# A helical minibinder against a plasmid stabilization system protein

The target is a plasmid stabilization system protein from bacteria of the candidate phyla, and the sequence may represent a single domain.

Target sequence: MELRFRESAVVDVRTFVTSYIEGFFELYSDTGIWSEDAILQNVFSNGEKLFRDLYDAIEMQLSGSRVLGRKKLDRGWYECRFRSGTRLIIVYYSEDKKARIRWIESMHIERKPIIF

Starting binder: KRKKRRRKIRKLELLILLFAGFIEMAQNKINRIDERFEERKKEEGDDEEEEEEEERQYRRVKRLLLLFISLAERFIRRLERELERERRRERRRQ

Folding the sequences together gives this model.
Amino acid sequence: MELRFRESAVVDVRTFVTSYIEGFFELYSDTGIWSEDAILQNVFSNGEKLFRDLYDAIEMQLSGSRVLGRKKLDRGWYECRFRSGTRLIIVYYSEDKKARIRWIESMHIERKPIIF
Amino acid sequence: KRKKRRRKIRKLELLILLFAGFIEMAQNKINRIDERFEERKKEEGDDEEEEEEEERQYRRVKRLLLLFISLAERFIRRLERELERERRRERRRQ
């Protein structure tokens, strides 16, 4: 099946990555060790890596013809819970079987303390 | 493979949307602090030292937001180049 993201799921990922970026910047901004440009460049690089890893994990769990361990919800949605590393990810999705598209409707991504 | 390339293209498209959203959020925050700062200037009339401190804070926050936008734009340009390379490779293998 082809995976596609609803705008609501894109917003969920953006909100998560934004929170990560803000936490990272707060940790470094008080140190005085780096320029603000260097901090932001590191923050964006880490945020990009975080998103790439999330996307790859989602593709691994949800791109196949069957999704093992899914829970059926109301209104034709499904819930899939899995871990990427130590981070719990919950994906809510629907299926358009005629188009062979699995629509990612929303996500919850576990927040963890930032570790260097 | 062809499936792996399509997945990479979608990943890059989403990354570009992510960074574009960061720019929009930062621009909106700049607009809010600009409006708040201009409204406060109209209200204040008697404490010059406090007004100067508020202006310094405003300028610092605005500069950081502008730097944030500039860096996000650089990431978008790099991602767009990567995306175009992947799209050309997909066209050649059809």

The 94-residue binder lays two helices against a largely helical surface. On its first helix, Leu14, Leu15 and Leu18 gather around target Phe51, while Phe19 and Phe22 rest farther along the face. Its second helix covers target Leu40 and Phe44, and salt bridges flank these nonpolar contacts.

All structures and binding outcomes here come from computation, and none is measured. Each step makes replacements in the current lead, the best binder up to that point.

## Step 1: Leu67Gln and Leu71Tyr

Both second-helix leucines touch target Leu40, and Leu71 also meets target Phe44. Replacing them makes predicted binding weaker. The new residues keep the same partners, but their polar groups may suit this greasy patch less well. The starting design stays.

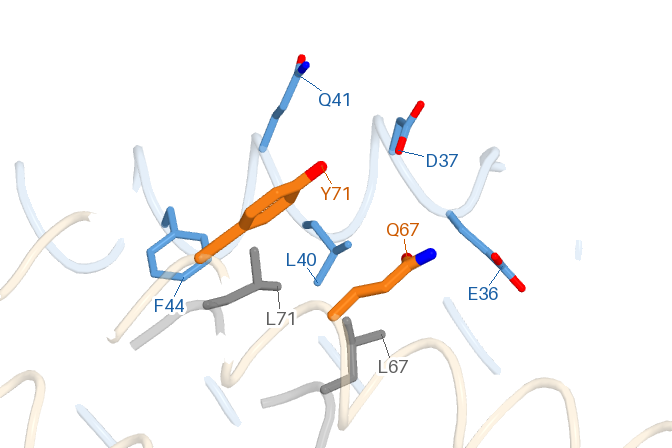
Leu67Gln and Leu71Tyr near target Leu40 and Phe44, with old side chains gray, new ones orange and target residues blue. The close-ups each come from a single predicted structure, whose polar contacts are dashed; the text follows the consensus of the predictions, so the two can differ.

## Step 2: Phe22Thr

Phe22, on the first helix, lies against target Val17, Thr18 and Ile21. Predicted binding by the threonine variant trails far behind that of the current lead. No reliable pose emerges, probably because a small, polar side chain cannot cover the surface that the ring does.

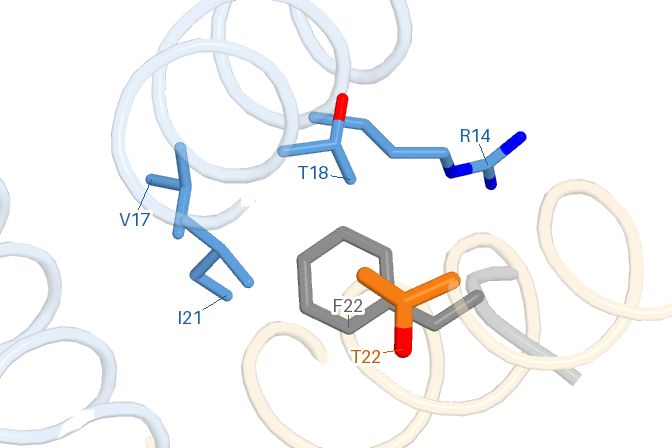
Phe22Thr with target Val17, Thr18 and Ile21.

## Step 3: Leu14His and Phe19Tyr

Leu14 nestles among target Phe5, Val10, Phe51 and Tyr55, and Phe19 touches target Phe44 and Glu48. Once both replacements are introduced, the modelled interaction persists essentially unaltered. His14 keeps its neighbors and hydrogen-bonds to target Tyr55, while Tyr19 does so to target Glu48. Opposing effects could be cancelling, and the pair is not retained.

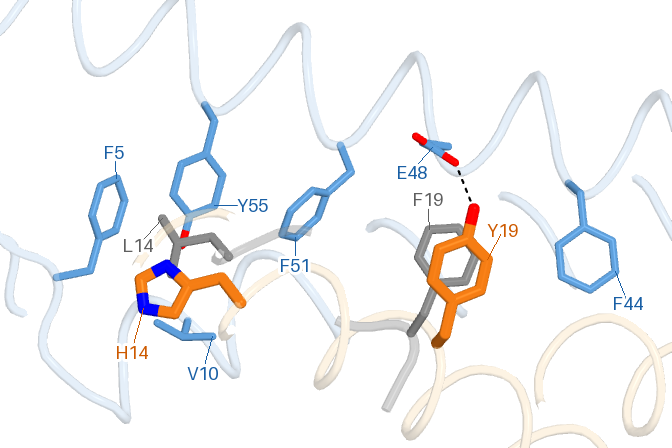
Leu14His and Phe19Tyr with target Phe5, Val10, Phe44, Glu48, Phe51 and Tyr55.

## Step 4: Phe19Trp

Phe19 sits on the first helix, facing target Phe44 and Glu48. The tryptophan variant is expected to bind far less tightly than the current lead. It cannot be docked with confidence, and the larger ring system may simply not fit.

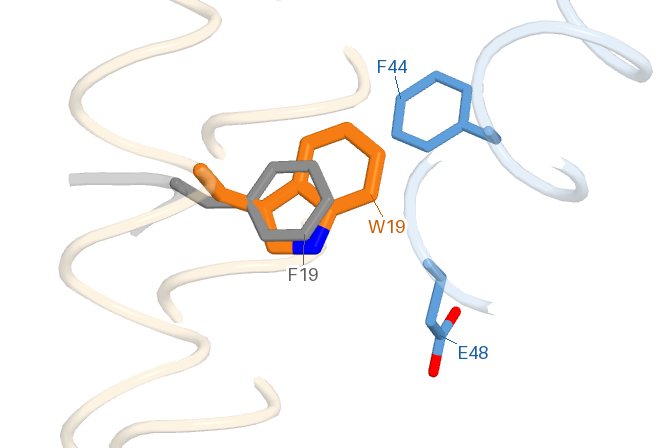
Phe19Trp beside target Phe44 and Glu48.

## Step 5: Arg7Tyr

Early in the first helix, Arg7 forms a salt bridge with target Glu59 and a hydrogen bond with target Ser63. The predicted effect of Arg7Tyr on binding is favorable. Tyrosine gives up both bonds but lies against the same residues, suggesting that a flat ring serves this edge better than a flexible charge. This variant becomes the current lead.

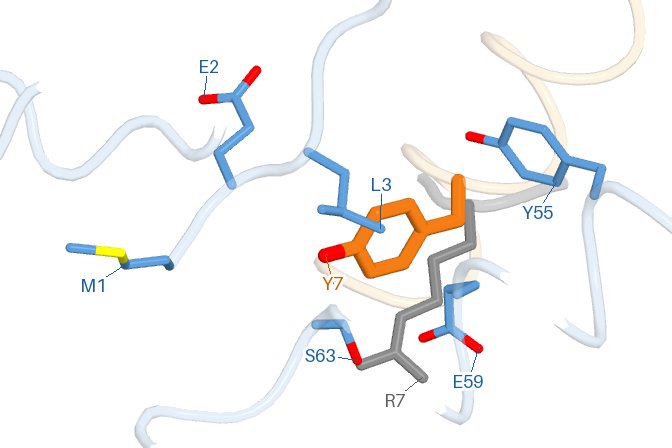
Arg7Tyr near target Tyr55, Glu59 and Ser63.

## Step 6: Phe19Tyr

Phe19, the neighbor of target Phe44 and Glu48, now changes to tyrosine on its own. The replacement makes computed binding much weaker. The hydroxyl bonds to target Glu48, but binder Leu15, Leu71 and Phe75 lose contact with target Arg52, Leu40 and Ser45, respectively. Given the neutral result in step 3, its cost seems to depend on the surrounding sequence.

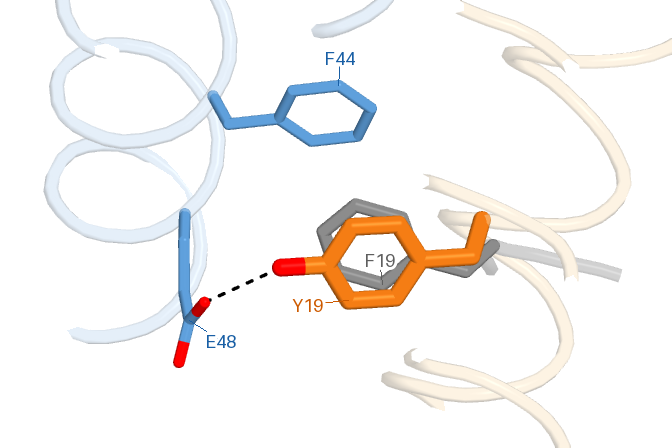
Phe19Tyr beside target Phe44 and Glu48.

## Step 7: Phe75Lys

Phe75, on the second helix, covers target Phe44 and Ser45. Modelled binding by the lysine variant falls short of the current lead's. Lys75 still touches target Phe44 and pairs with target Glu48, but binder Arg78 loses its own bridge to that glutamate. The likely price is lost aromatic packing, along with a positive charge near target Arg52.

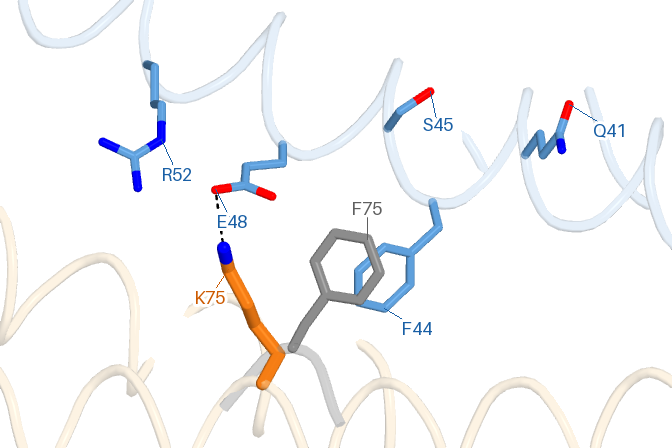
Phe75Lys with target Phe44, Ser45, Glu48 and Arg52.

## Step 8: Leu15Ile and Arg63Gln

Leu15 contacts target Glu48, Phe51 and Arg52, while Arg63, on the second helix, pairs with target Glu36. With both replaced, the predicted interaction weakens. Ile15 no longer reaches target Glu48, and the uncharged Gln63 finds no lasting partner. Either loss could be responsible.

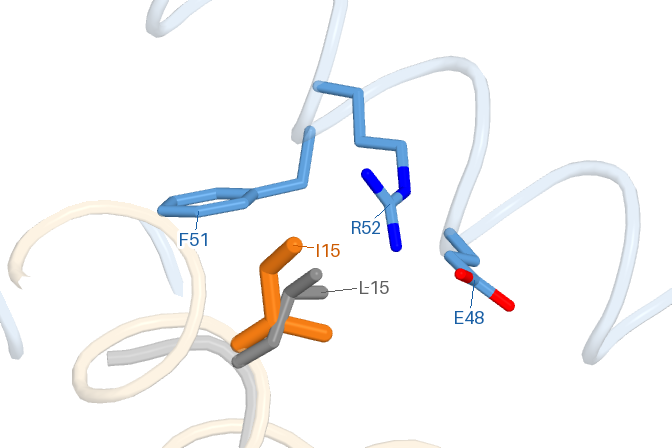
Leu15Ile with target Glu48, Phe51 and Arg52.

## Step 9: Lys3Glu and Arg78Phe

Lys3, near the binder's amino terminus, grazes target Met1 and Ser63. Arg78, on the second helix, bridges to target Glu48 and lies near target Arg52. The double variant should, by prediction, bind much less tightly than the current lead. Its placement is uncertain. Both changes make the binder less positive against a face rich in glutamate, which may explain the result.

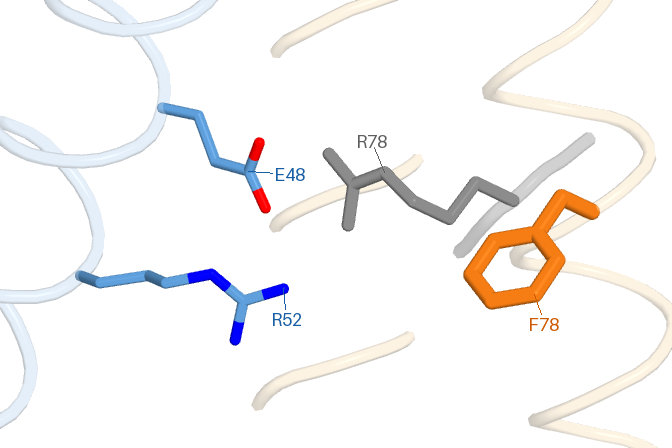
Arg78Phe near target Glu48 and Arg52.

## Step 10: Arg6Phe and Tyr7Phe

Arg6 has no persistent partner, and Tyr7 rests on target Glu59 and Ser63. The computed verdict on this pair is neutral. Phe6 brushes target Glu2, and Phe7 lies against target Tyr55 and Glu59, suggesting that the ring matters more here than the hydroxyl. The current lead keeps Arg6 and Tyr7.

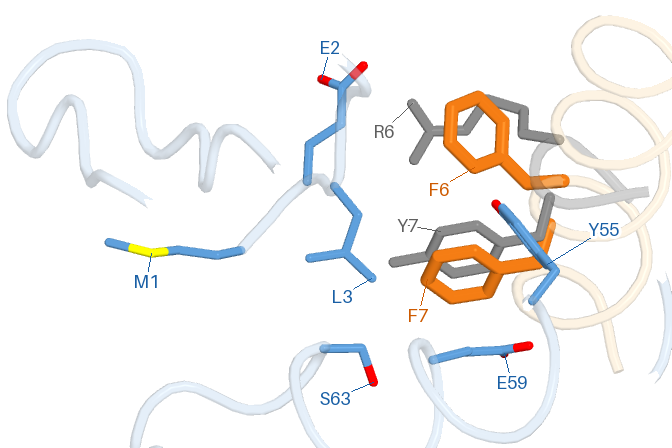
Arg6Phe and Tyr7Phe near target Glu2, Tyr55, Glu59 and Ser63.

## Step 11: Leu17Val

Leu17, on the first helix, only skims target Arg14. Valine leaves predicted binding about the same and is not kept. It makes a similarly faint contact with target Val10, so there was probably little to lose by shortening the side chain.

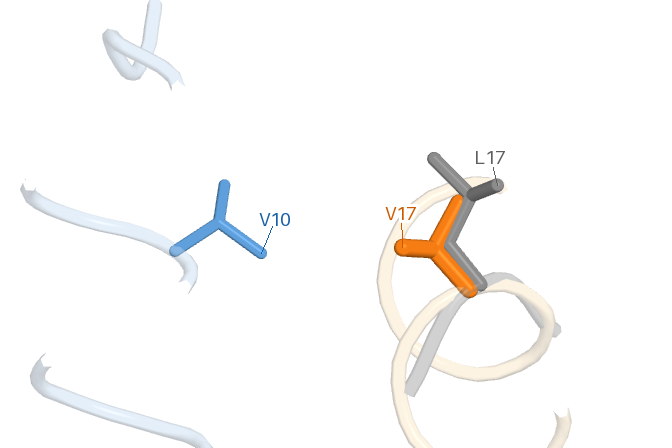
Leu17Val near target Val10.

## Step 12: Arg60Gln and Arg74Ser

On the second helix, Arg60 forms a salt bridge with target Glu36, whereas Arg74 has no regular contact. Computed binding by this variant resembles that of the current lead, which stands. Neither new residue engages the target. The lost bridge may be redundant, since binder Arg63 serves the same glutamate.

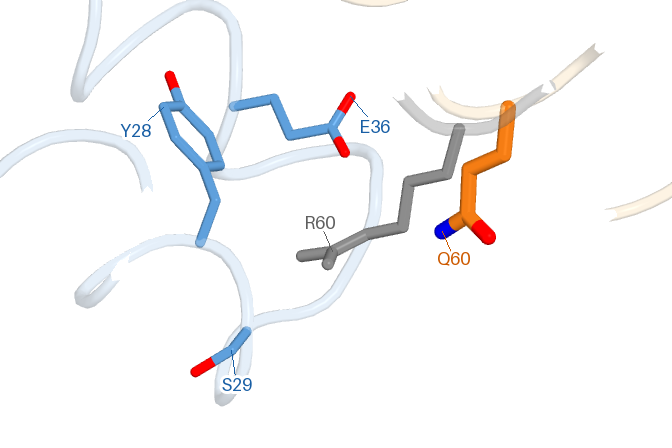
Arg60Gln near target Tyr28, Ser29 and Glu36.

## Step 13: Arg63Gln and Leu71Gln

Arg63 pairs with target Glu36, and Leu71 sits on target Leu40 and Phe44. Once both become glutamine, the modelled interaction weakens sharply. No dependable pose remains. Removing a salt bridge and putting an amide on a hydrophobic patch could each contribute.

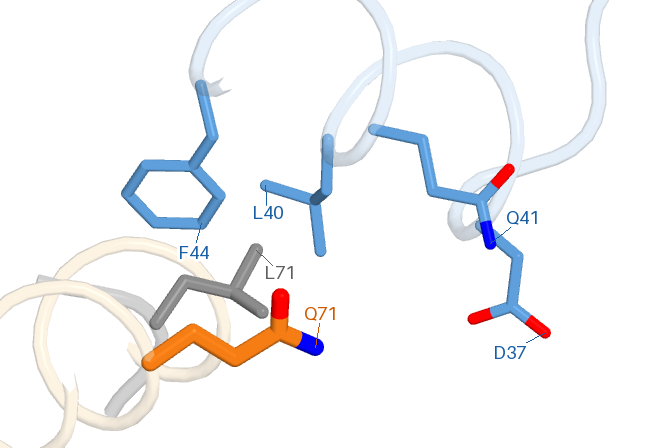
Leu71Gln with target Asp37, Leu40, Gln41 and Phe44.

## Step 14: Arg60Asn

Arg60, which bridges to target Glu36, is this time replaced alone. The asparagine variant is expected to bind about as well as the current lead. Asn60 makes no lasting contact, supporting the idea that this bridge is dispensable. The replacement is not carried forward.

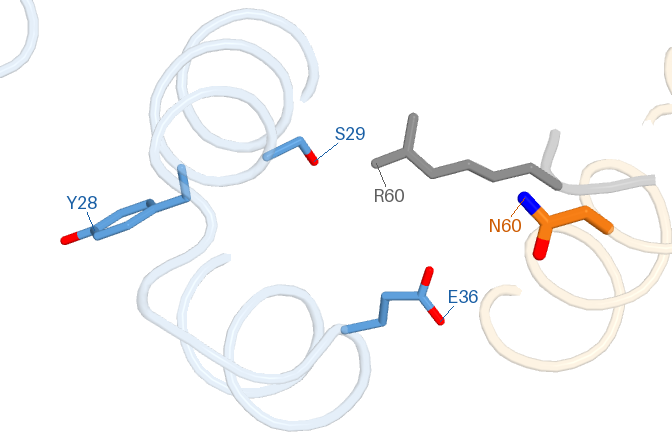
Arg60Asn near target Tyr28, Ser29 and Glu36.

## Step 15: Leu71Ile and Leu79Ile

Leu71 contacts target Leu40 and Phe44, while Leu79, farther along the second helix, grazes target Glu48 and Arg52. The prediction for this pair is favorable. Ile71 keeps its partners and adds target Asp37 and Gln41, Ile79 stays peripheral, and binder Phe22 now reaches target Phe44. A closer nonpolar fit is plausible, although neither replacement is tested alone. Both enter the current lead.

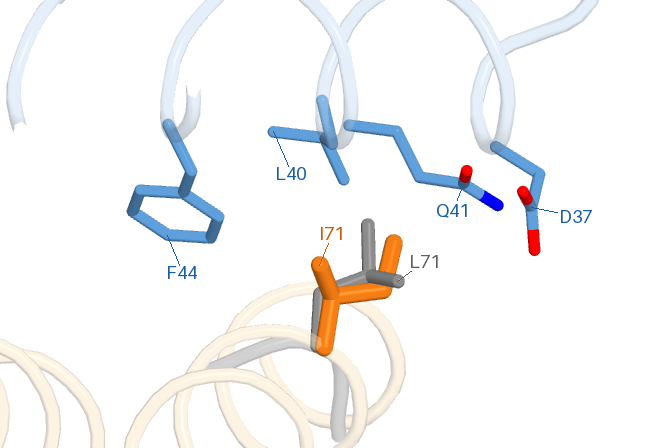
Leu71Ile with target Asp37, Leu40, Gln41 and Phe44.

## Step 16: Phe19Leu and Leu67Phe

Phe19 touches target Phe44 and Glu48, and Leu67 now touches target Glu36 and Leu40. Exchanging their residue types makes predicted binding far weaker. Leu19 retains only target Phe44, Phe67 meets target Asp37 and Leu40, and binder Phe22 slips off target Val17. Redistributing the bulk may unsettle both helices.

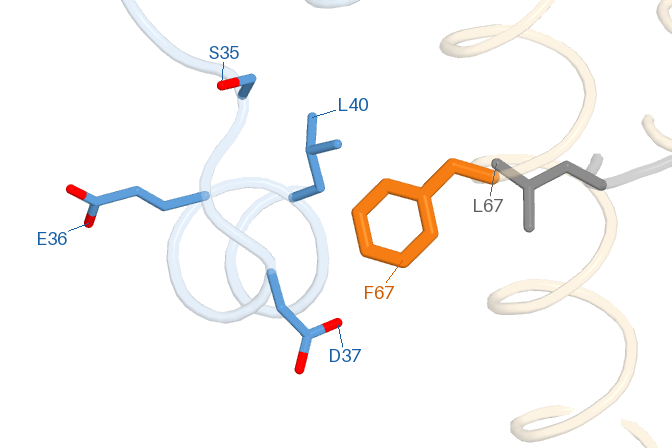
Leu67Phe near target Glu36, Asp37 and Leu40.

## Step 17: Leu17Phe and Phe19Tyr

Leu17 has no consistent contact in the current lead, while Phe19 still faces target Phe44 and Glu48. Predicted binding by the double variant surpasses that of the current lead, and both replacements are adopted.

The pose shifts. Phe17 spreads over target Val10, Val11 and Arg14, with a backbone hydrogen bond to that arginine. Tyr19 hydrogen-bonds to target Glu48, and binder Tyr7 and Lys11 both bond to target Glu59. Since Phe19Tyr alone fared badly in an earlier background, the new ring or the shifted pose may be what accommodates it.

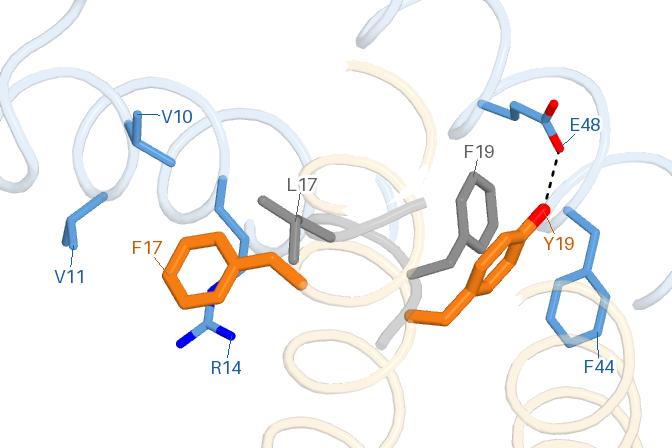
Leu17Phe and Phe19Tyr with target Val10, Val11, Arg14, Phe44 and Glu48.

## Step 18: Lys11Tyr and Leu67Arg

Lys11, on the first helix, pairs with target Glu59, and Leu67 rests on target Leu40. With both replacements, the computed interaction is essentially unchanged. Tyr11 loses the bridge and only brushes target Glu48 and Arg52. Arg67 keeps the contact with target Leu40 and bridges to target Glu36 and Asp37. Gain and loss may balance, and the current lead stands.

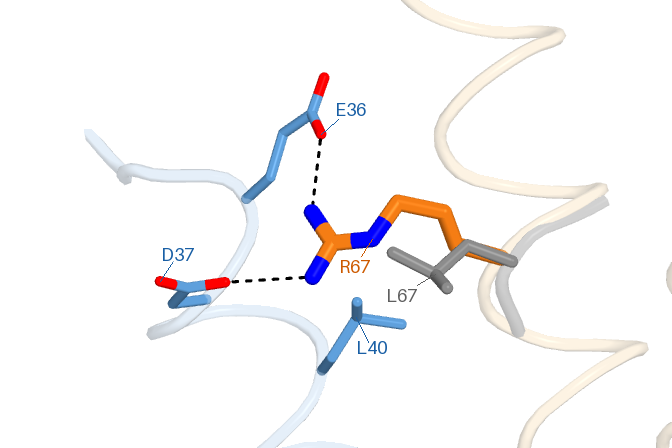
Leu67Arg with target Glu36, Asp37 and Leu40.

## The resulting design

The best design overall comes from step 17 and carries Arg7Tyr, Leu17Phe, Phe19Tyr, Leu71Ile and Leu79Ile. It is predicted to bind far better than the starting design, with a confidently modelled interface.

Final binder: KRKKRRYKIRKLELLIFLYAGFIEMAQNKINRIDERFEERKKEEGDDEEEEEEEERQYRRVKRLLLLFISIAERFIRRIERELERERRRERRRQ

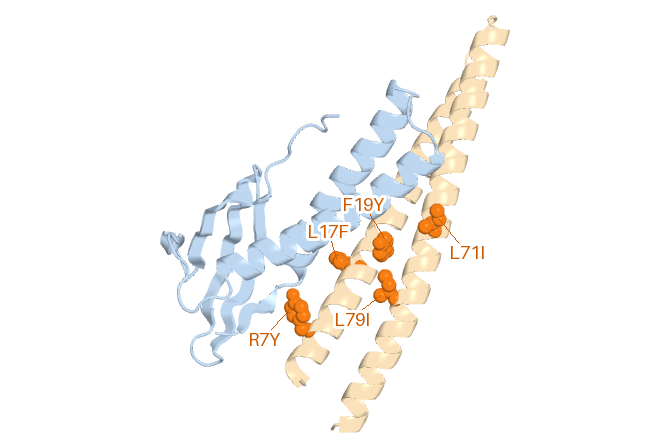
The final complex, with the target pale blue, the binder pale orange and side chains that differ from the start as orange spheres.

## What this target wants

The predictions favor broad nonpolar coverage. Target Phe44 is the hub, surrounded by binder Tyr19, Phe22, Phe68, Ile71, Ala72 and Phe75. Binder Leu14 and Leu18 cover target Phe51, while Leu64 and Phe68 span target Phe25 and Leu40, although of these four only Leu14 was varied.

The preferred binders have aromatic rings at positions 7, 22 and 75 and an aliphatic residue, isoleucine in the best design, at 71. Position 19 appears to need a single ring, with tyrosine favored only alongside Phe17.

At the rim, binder Lys11, Lys29 and Arg63 complement target glutamates, while Arg60 appears expendable. The models discourage threonine at 22, lysine at 75 and tryptophan at 19, as well as combinations that put polar groups at 71 or remove Arg63 or Arg78. A new hydrogen bond or salt bridge is no guarantee of better predicted binding when packing is lost to make it.